# Mutating a minibinder against a Crossiella GPP34 family phosphoprotein

The binder covered a small patch of β-strands and adjoining loops on a GPP34 family phosphoprotein from Crossiella. Two phenylalanines lay exposed there among several acidic side chains, one of them from a nearby helix. All structures and outcomes below were computed, and none was measured at the bench.

Target sequence, possibly one domain of the protein: MPMNDAPSALVDDFALLLLTEDGQFATRRSLDGLFAVALLIELAQLERLELFGDDNRLFVSDDSDTGVPALNEALATLEEHKGSVIKEAIARLSTGQKDRVLGRLVAEGALESRTERRRLVFTNTTWHLVDTARRNKIHADIKAVLFGAEDPAEQDELIVGLLSAAALVKIVAGRSKTAKQIAEKLWERYPVAGVVIDLGVQGVPEGIIPPI

Starting design, 68 residues: GREKILKKFYEFFLDQYKKNGGKIGKKSLEIFYLQMEERFEKFSKSPIAQKYWNKFLKLYNKIKKALE

This is the structural model for those sequences.
């Protein structure tokens, strides 16, 4: 497989971080919704978005080709629904987003999917890591941010902010209070992406929270 | 392209103002003003930004006077 020299998408890195050994993902929140938030975060990072009004209405400020089809599709959706509140923008981006992100990662050779029939009617799909080097690098980079690395990459800080807002810092740093504290305020450094993280995750459905 | 954000903001503001029956609270009006002013300062040499800033100021001043 040809190696991809381009920086990986924020949403793809986030998805690989959440993958568990049993082929599922380390969250009860909607993956469609969380992946939509991750797309918005990356578009904000790329300075493609603006907020307007006292209720943070979302606008596309630059719709030029990003070089990334998934981001171009997200921009088109946001332009079609310009002036939406962040929750509505996430809802618009959420439909089918889990399948698009995971399907792309399977197509790229990072993951493989397995579908098995559980009982006569039900199927169960699990995803299994193939590109271990890619996931290990992402994990190490995020861990470095959580343990206070100087001048981390902006994308890694934003992933940490998203993990914090979603109560998922533990998947990288366990019960470390220092890591949670480092992560807690990172999104405040980012005027648009931070608002997306803070308000966007609140809009993503969450099931019963298991005891940890 | 980014200077066109003032056009998008003005059009959104005008549309919301009309849909709300020509009413807006003082605090909301000032938030819109500050956000428009900030973007205009970034693009103040752009004719598109100048056009929509002037359109916004005209409407803003009319509304501000009506709220006195």
């Amino acid at each position: 497989m040809p190696m991809n020299d381009a920086p990986s998408a924020l949403v793809d890195d986030f998805a690989l971080l959440l993958l568990t050994e049993d082929g599922q993902f380390a969250t009860r929140r909607s993956l469609d919704g969380l992946f939509a938030v991750a797309l918005l975060i990356e578009l904000a990072q790329l300075e493609r978005l603006e907020l307007f009004g006292d209720d943070n209405r979302l606008f596309v400020s630059d719709d030029s080709d990003t070089g990334v089809p998934a981001l171009n599709e997200a921009l088109a959706t946001l332009e079609e629904h310009k002036g939406s509140v962040i929750k509505e923008a996430i809802a618009r981006l959420s439909t089918g987003q889990k399948d698009r992100v995971l399907g792309r990662l399977v197509a790229e050779g990072a993951l493989e999917s397995r579908t098995e029939r559980r009982r006569l009617v039900f199927t169960n799909t699990t995803w299994h890591l193939v590109d271990t080097a890619r996931r290990n690098k992402i994990h190490a980079d995020i861990k470095a941010v959580l343990f206070g690395a100087e001048d981390p990459a902006e994308q890694d800080e934003l992933i940490v902010g998203l993990l914090s807002a979603a109560a998922l810092v533990k998947i990288v740093a366990g019960r470390s209070k220092t890591a949670k504290q480092i992560a807690e305020k990172l999104w405040e450094r980012y005027p648009v992406a931070g608002v997306v993280i803070d308000l966007g995750v609140q809009g993503v459905p969450e099931g019963i929270i298991p005891p940890i | 392209g980014r200077e066109k954000i003032l056009k998008k903001f003005y059009e959104f503001f005008l549309d919301q103002y009309k849909k709300n029956g020509g009413k807006i609270g003082k605090k909301s009006l000032e938030i819109f003003y500050l956000q428009m002013e900030e973007r205009f300062e970034k693009f103040s040499k752009s004719p598109i930004a100048q056009k929509y800033w002037n359109k916004f100021l005209k409407l803003y001043n009319k509304i501000k006077k009506a709220l006195e």

The binder met this surface with the first two of its three helices. Each mutant was built on the incumbent, the best design up to that point, and compared with it.

## I31T

Binder Ile31, in helix 2, rested against the target's loop residue Asp54. With threonine there, the design was predicted to bind better, and it became the incumbent. Thr31 touched both Asp54 and Gly53 of the target. A smaller, more polar side chain probably suited this acidic turn.

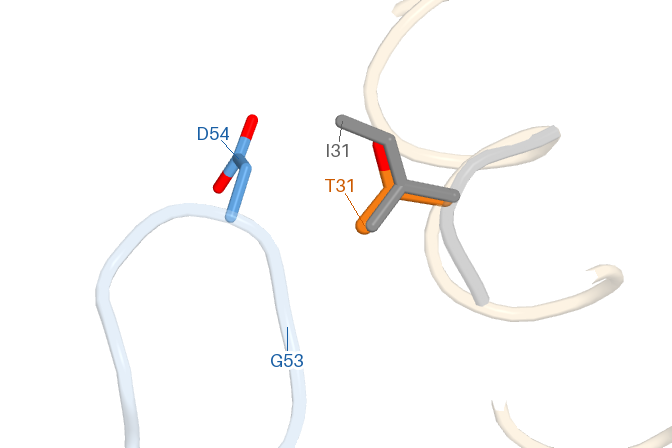
I31T beside target Gly53 and Asp54, with the old side chain gray, the new one orange and target residues blue. Each close-up shows one of several predicted models, with close polar atoms joined by dashes; the discussion ignores those that don't recur across predictions.

## F32Y/K58E

Binder Phe32, in helix 2, lay against target Phe52 and Gly53, while binder Lys58, in helix 3, had no lasting contact with the target. Predicted affinity rose sharply, and both mutations were carried forward with I31T.

Tyr32 kept the same partners, Glu58 stayed clear of the target, and binder Arg39 lost a hydrogen bond to the backbone of target Leu51. These contacts did not explain the gain, and neither mutation was tested alone.

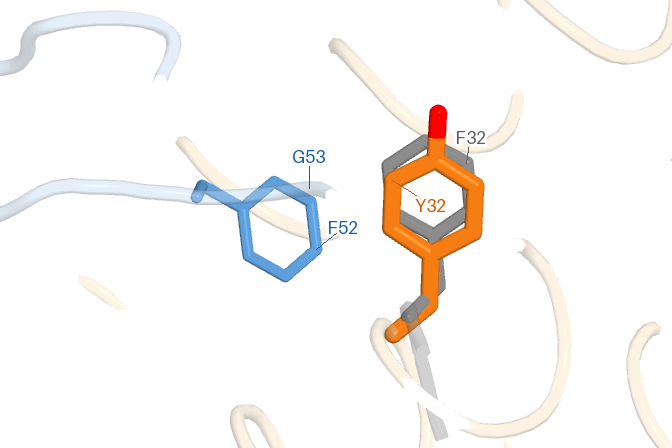
F32Y with target Phe52 and Gly53.

## K8R

In helix 1, binder Lys8 leaned on target Phe59, hydrogen-bonded to the Val60 backbone and formed a salt bridge with Glu79. Arginine was expected to reduce affinity greatly and was discarded. It preserved all of these interactions, leaving the loss unexplained, although its broader head may have fitted less comfortably.

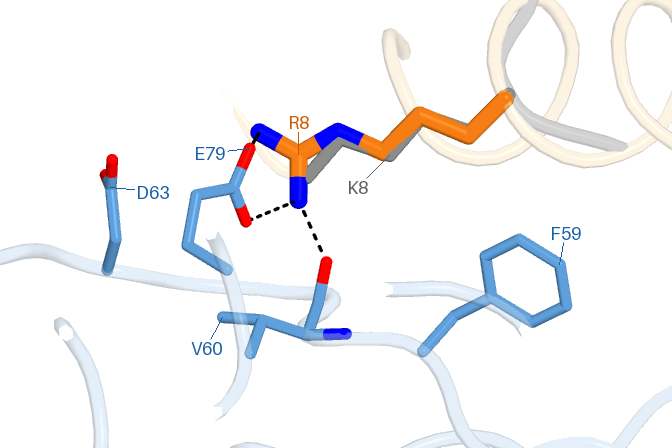
K8R among target Phe59, Val60, Asp63 and Glu79.

## F9L

Binder Phe9, in helix 1, sat against target Glu50, Phe52 and Phe59. The leucine mutant was predicted to bind much worse than the incumbent.

Leu9 reached both phenylalanines but not Glu50, and binder Lys8 lost touch with Phe59. Binder Gln35 and Arg39 gained contacts with target Gly53 and Leu51, respectively. Leucine probably filled the space less completely than a flat aromatic ring.

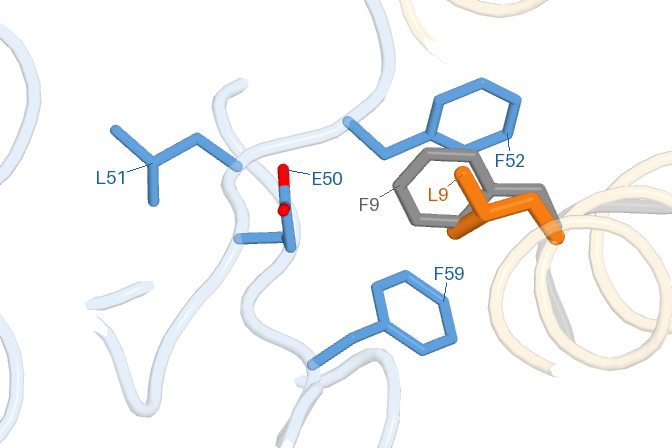
F9L with target Glu50, Leu51, Phe52 and Phe59.

## F9Y

This mutation added a hydroxyl to the same binder ring, beside target Glu50, Phe52 and Phe59. Predicted affinity fell steeply, so Phe9 stayed.

Tyr9 retained both aromatic partners and hydrogen-bonded to Glu50. Elsewhere, binder Ile5 lost Glu50, and target Gly53 touched binder Gln35 in place of Thr31. Accommodating the hydroxyl may have disturbed a close fit by more than the new bond repaid.

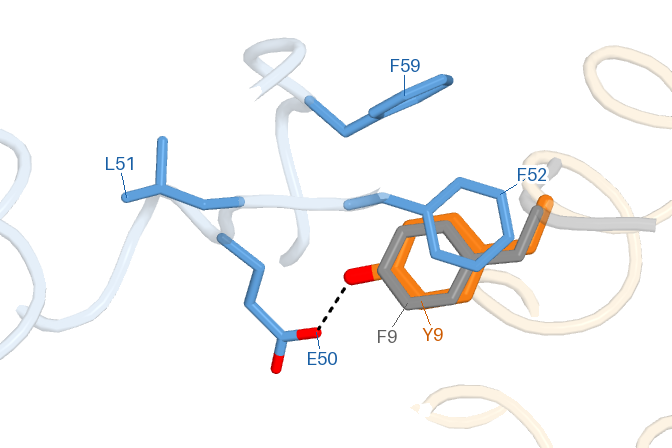
F9Y shown against target Glu50, Leu51, Phe52 and Phe59.

## Q35E

Binder Gln35, in helix 2, touched target Phe52 and hydrogen-bonded to the Gly53 backbone. Glutamate was expected to reduce affinity and was not kept. Both interactions survived in the model, so the likely cost was a negative charge brought close to an already acidic surface.

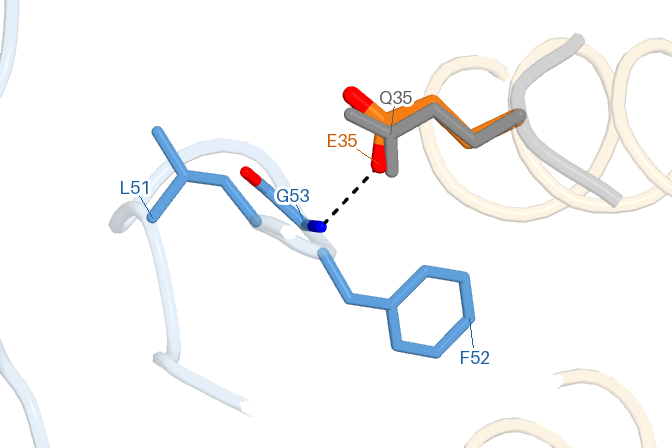
Q35E next to target Leu51, Phe52 and Gly53.

## R2Y

At the start of helix 1, binder Arg2 hydrogen-bonded to the backbone of target Glu47 and formed a salt bridge with Asp62. With tyrosine in its place, the design was predicted to bind worse.

Tyr2 lay against target Ser61 and Asp62 and hydrogen-bonded to the latter, but no longer reached Glu47. A neutral ring apparently could not replace a positive charge between these acidic loops.

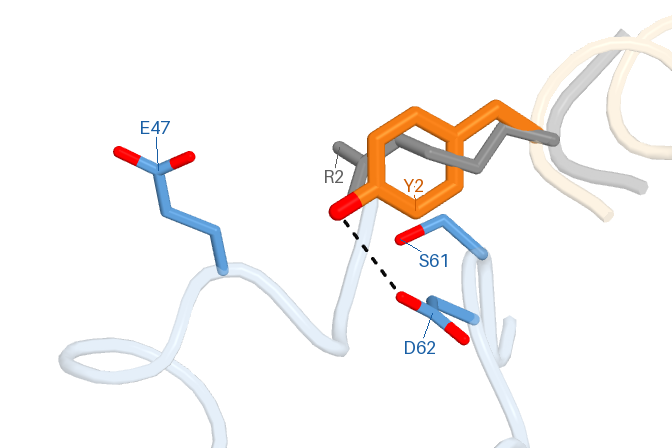
R2Y with target Glu47, Ser61 and Asp62.

## R39E

Binder Arg39, in helix 2, formed a salt bridge with target Glu50. Reversing its charge caused a large fall in predicted affinity, and the incumbent stood. The mutant could not be placed reliably on the target, so its contacts were unknown. Repulsion between the two glutamates was a plausible cause.

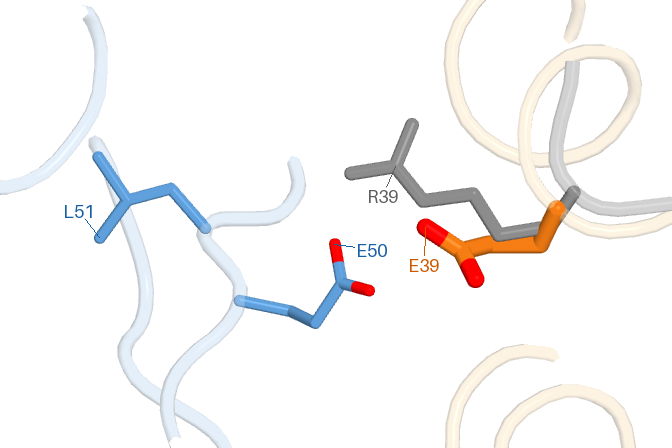
R39E laid onto the incumbent's pose, near target Glu50 and Leu51.

## S28T/L67N

Binder Ser28, in helix 2, hydrogen-bonded to target Asp54, whereas binder Leu67, in helix 3, made no persistent contact. Predicted affinity was essentially unchanged, and the pair was not adopted.

Thr28 kept the hydrogen bond and also nestled against Asp54, while Asn67 remained off the interface. Preserving the hydroxyl may have been enough, though the mutations were not tested separately.

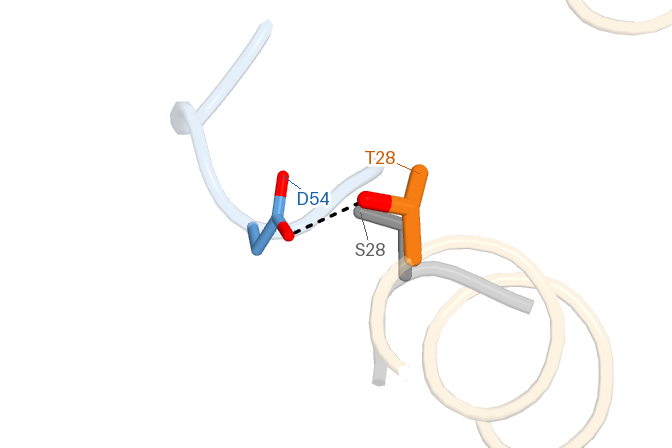
S28T beside target Asp54.

## K8M

Methionine replaced binder Lys8, the partner of target Phe59, Val60 and Glu79. This mutant was predicted to bind far worse.

Met8 touched Phe59 but made neither the backbone hydrogen bond nor the salt bridge. Smaller shifts included a new contact between binder Phe13 and target Phe52. Together with K8R, this suggested that the site depended on both the charge and the shape of lysine.

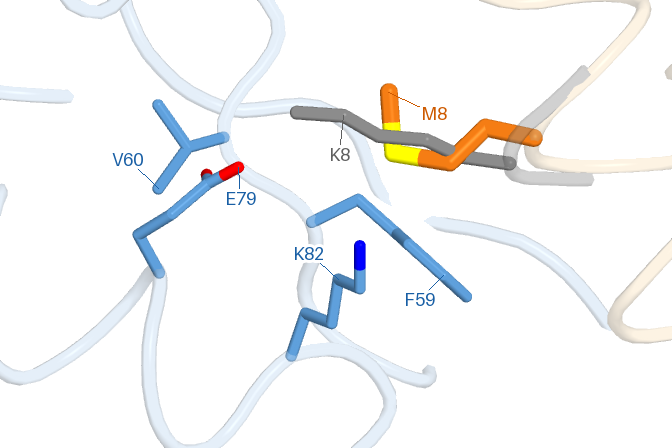
K8M among target Phe59, Val60, Glu79 and Lys82.

## F9L/R39L

Leucines replaced binder Phe9, which touched target Glu50, Phe52 and Phe59, and binder Arg39, the salt-bridge partner of Glu50. The combination was expected to reduce affinity severely.

Leu9 again reached only the phenylalanines, and Leu39 touched Glu50 without pairing with its charge. Binder Ile5 lost Glu50, and binder Lys8 lost Phe59. Because F9L alone had caused a large predicted loss, the share due to R39L was uncertain.

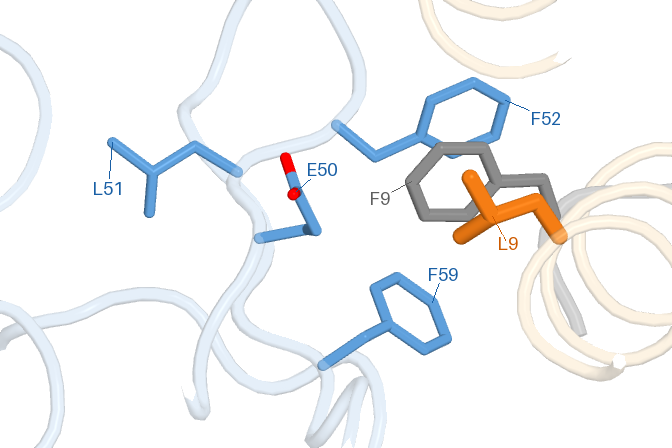
The F9L mutation of this pair, with target Glu50, Leu51, Phe52 and Phe59.

## Q35H

Histidine took the place of binder Gln35, which contacted target Phe52 and the Gly53 backbone. The mutant was predicted to bind about as well as the incumbent, which was retained.

His35 preserved the hydrogen bond and lay against both residues, and binder Phe13 also reached Phe52. Set beside Q35E, this suggested that the position accepted different polar shapes more readily than a negative charge.

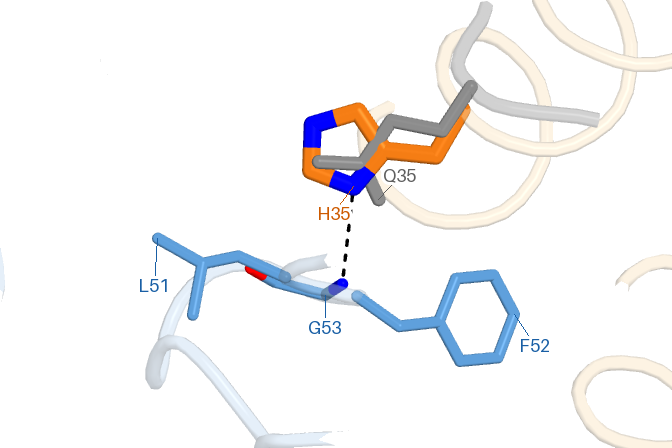
Q35H next to target Leu51, Phe52 and Gly53.

## R2K

Binder Arg2, which engaged the target's Glu47 backbone and Asp62 side chain, became lysine. Predicted affinity held roughly level, and arginine stayed. Lys2 formed a salt bridge with Glu47 instead and still touched Asp62. Positive charge seemed to matter more here than which acid it paired with.

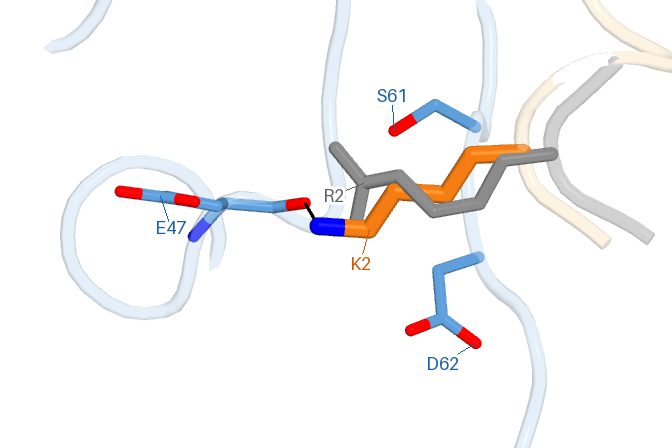
R2K with target Glu47, Ser61 and Asp62.

## F9D/R39L

Aspartate replaced binder Phe9 beside target Glu50, Phe52 and Phe59, while leucine replaced binder Arg39, which paired with Glu50. Predicted affinity dropped heavily, and the pair was discarded.

No dependable binding arrangement emerged. Putting an acid into an aromatic cluster near Glu50 while removing that residue's positive partner was probably unfavorable, but neither mutation could be singled out.

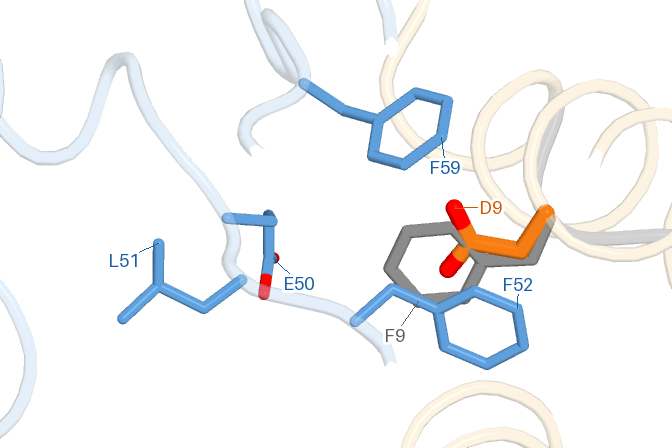
F9D laid onto the incumbent's pose, with target Glu50, Leu51, Phe52 and Phe59.

## R2F

Phenylalanine was substituted for binder Arg2, between target Glu47 and Asp62. The change was expected to reduce affinity and was not kept. Phe2 merely rested against Asp62, without a hydrogen bond or salt bridge. As with tyrosine, the missing charge was the likely reason.

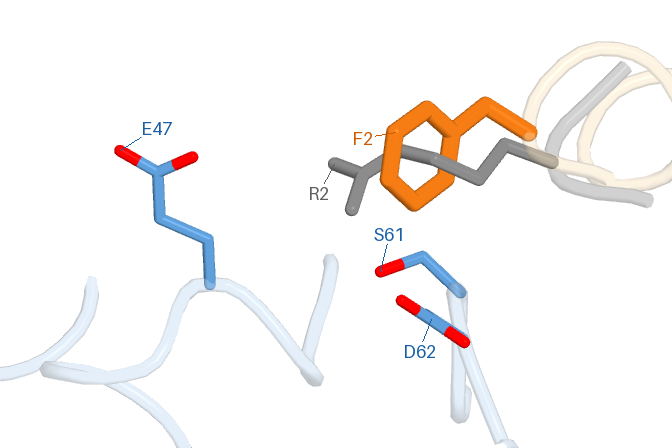
R2F near target Glu47, Ser61 and Asp62.

## I5R

Binder Ile5, in helix 1, fitted against target Glu50 and Ser61. The arginine mutant was predicted to bind much worse, leaving the incumbent in place.

Arg5 formed a salt bridge with Glu50 but lost Ser61, and binder Lys8 lost its bridge to target Glu79. Contacts along helix 2 also shifted. The long side chain probably unsettled its neighbors, outweighing the added charge pair.

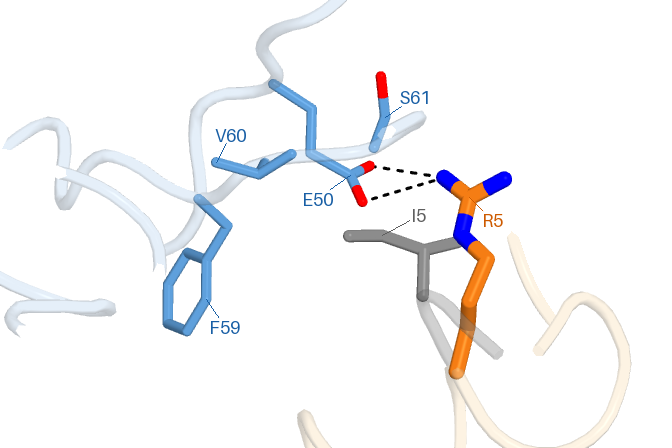
I5R with target Glu50, Phe59, Val60 and Ser61.

## The resulting design

The best design overall carried I31T/F32Y/K58E. It was predicted to bind far better than the starting design, and its interface was modelled with confidence.

Final sequence: GREKILKKFYEFFLDQYKKNGGKIGKKSLETYYLQMEERFEKFSKSPIAQKYWNKFLELYNKIKKALE

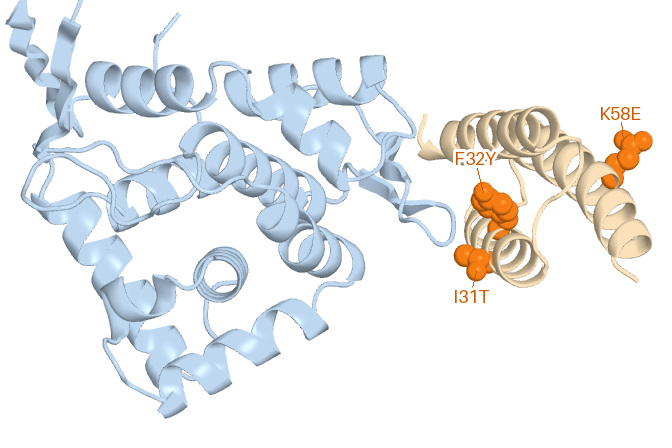
The whole final complex, with the target pale blue, the binder pale orange and the side chains that differ from the start as orange spheres.

## What this target wants from a binder

The predictions favored a closely fitted nonpolar center over target Phe52 and Phe59. Binder position 9 did best as phenylalanine, ahead of both leucine and tyrosine, and neighboring position 5 as isoleucine rather than arginine. Binder Phe12 and Met36 also covered this center but were never varied.

Around it, the predictions favored positive charges at particular binder positions: lysine specifically at 8 for target Glu79, arginine at 39 for Glu50, and either one at 2 for Glu47 or Asp62. Along the target's Gly53 and Asp54 turn, they favored threonine at binder position 31 and accepted glutamine or histidine at 35. Serine or threonine appeared workable at 28, and Tyr32 was supported only in combination with Glu58.

The changes to avoid, on these predictions, were acids at binder positions 35 and 39, aromatic rings at 2, and the substitutions tried at 5, 8 and 9, even those that looked conservative or added a polar bond.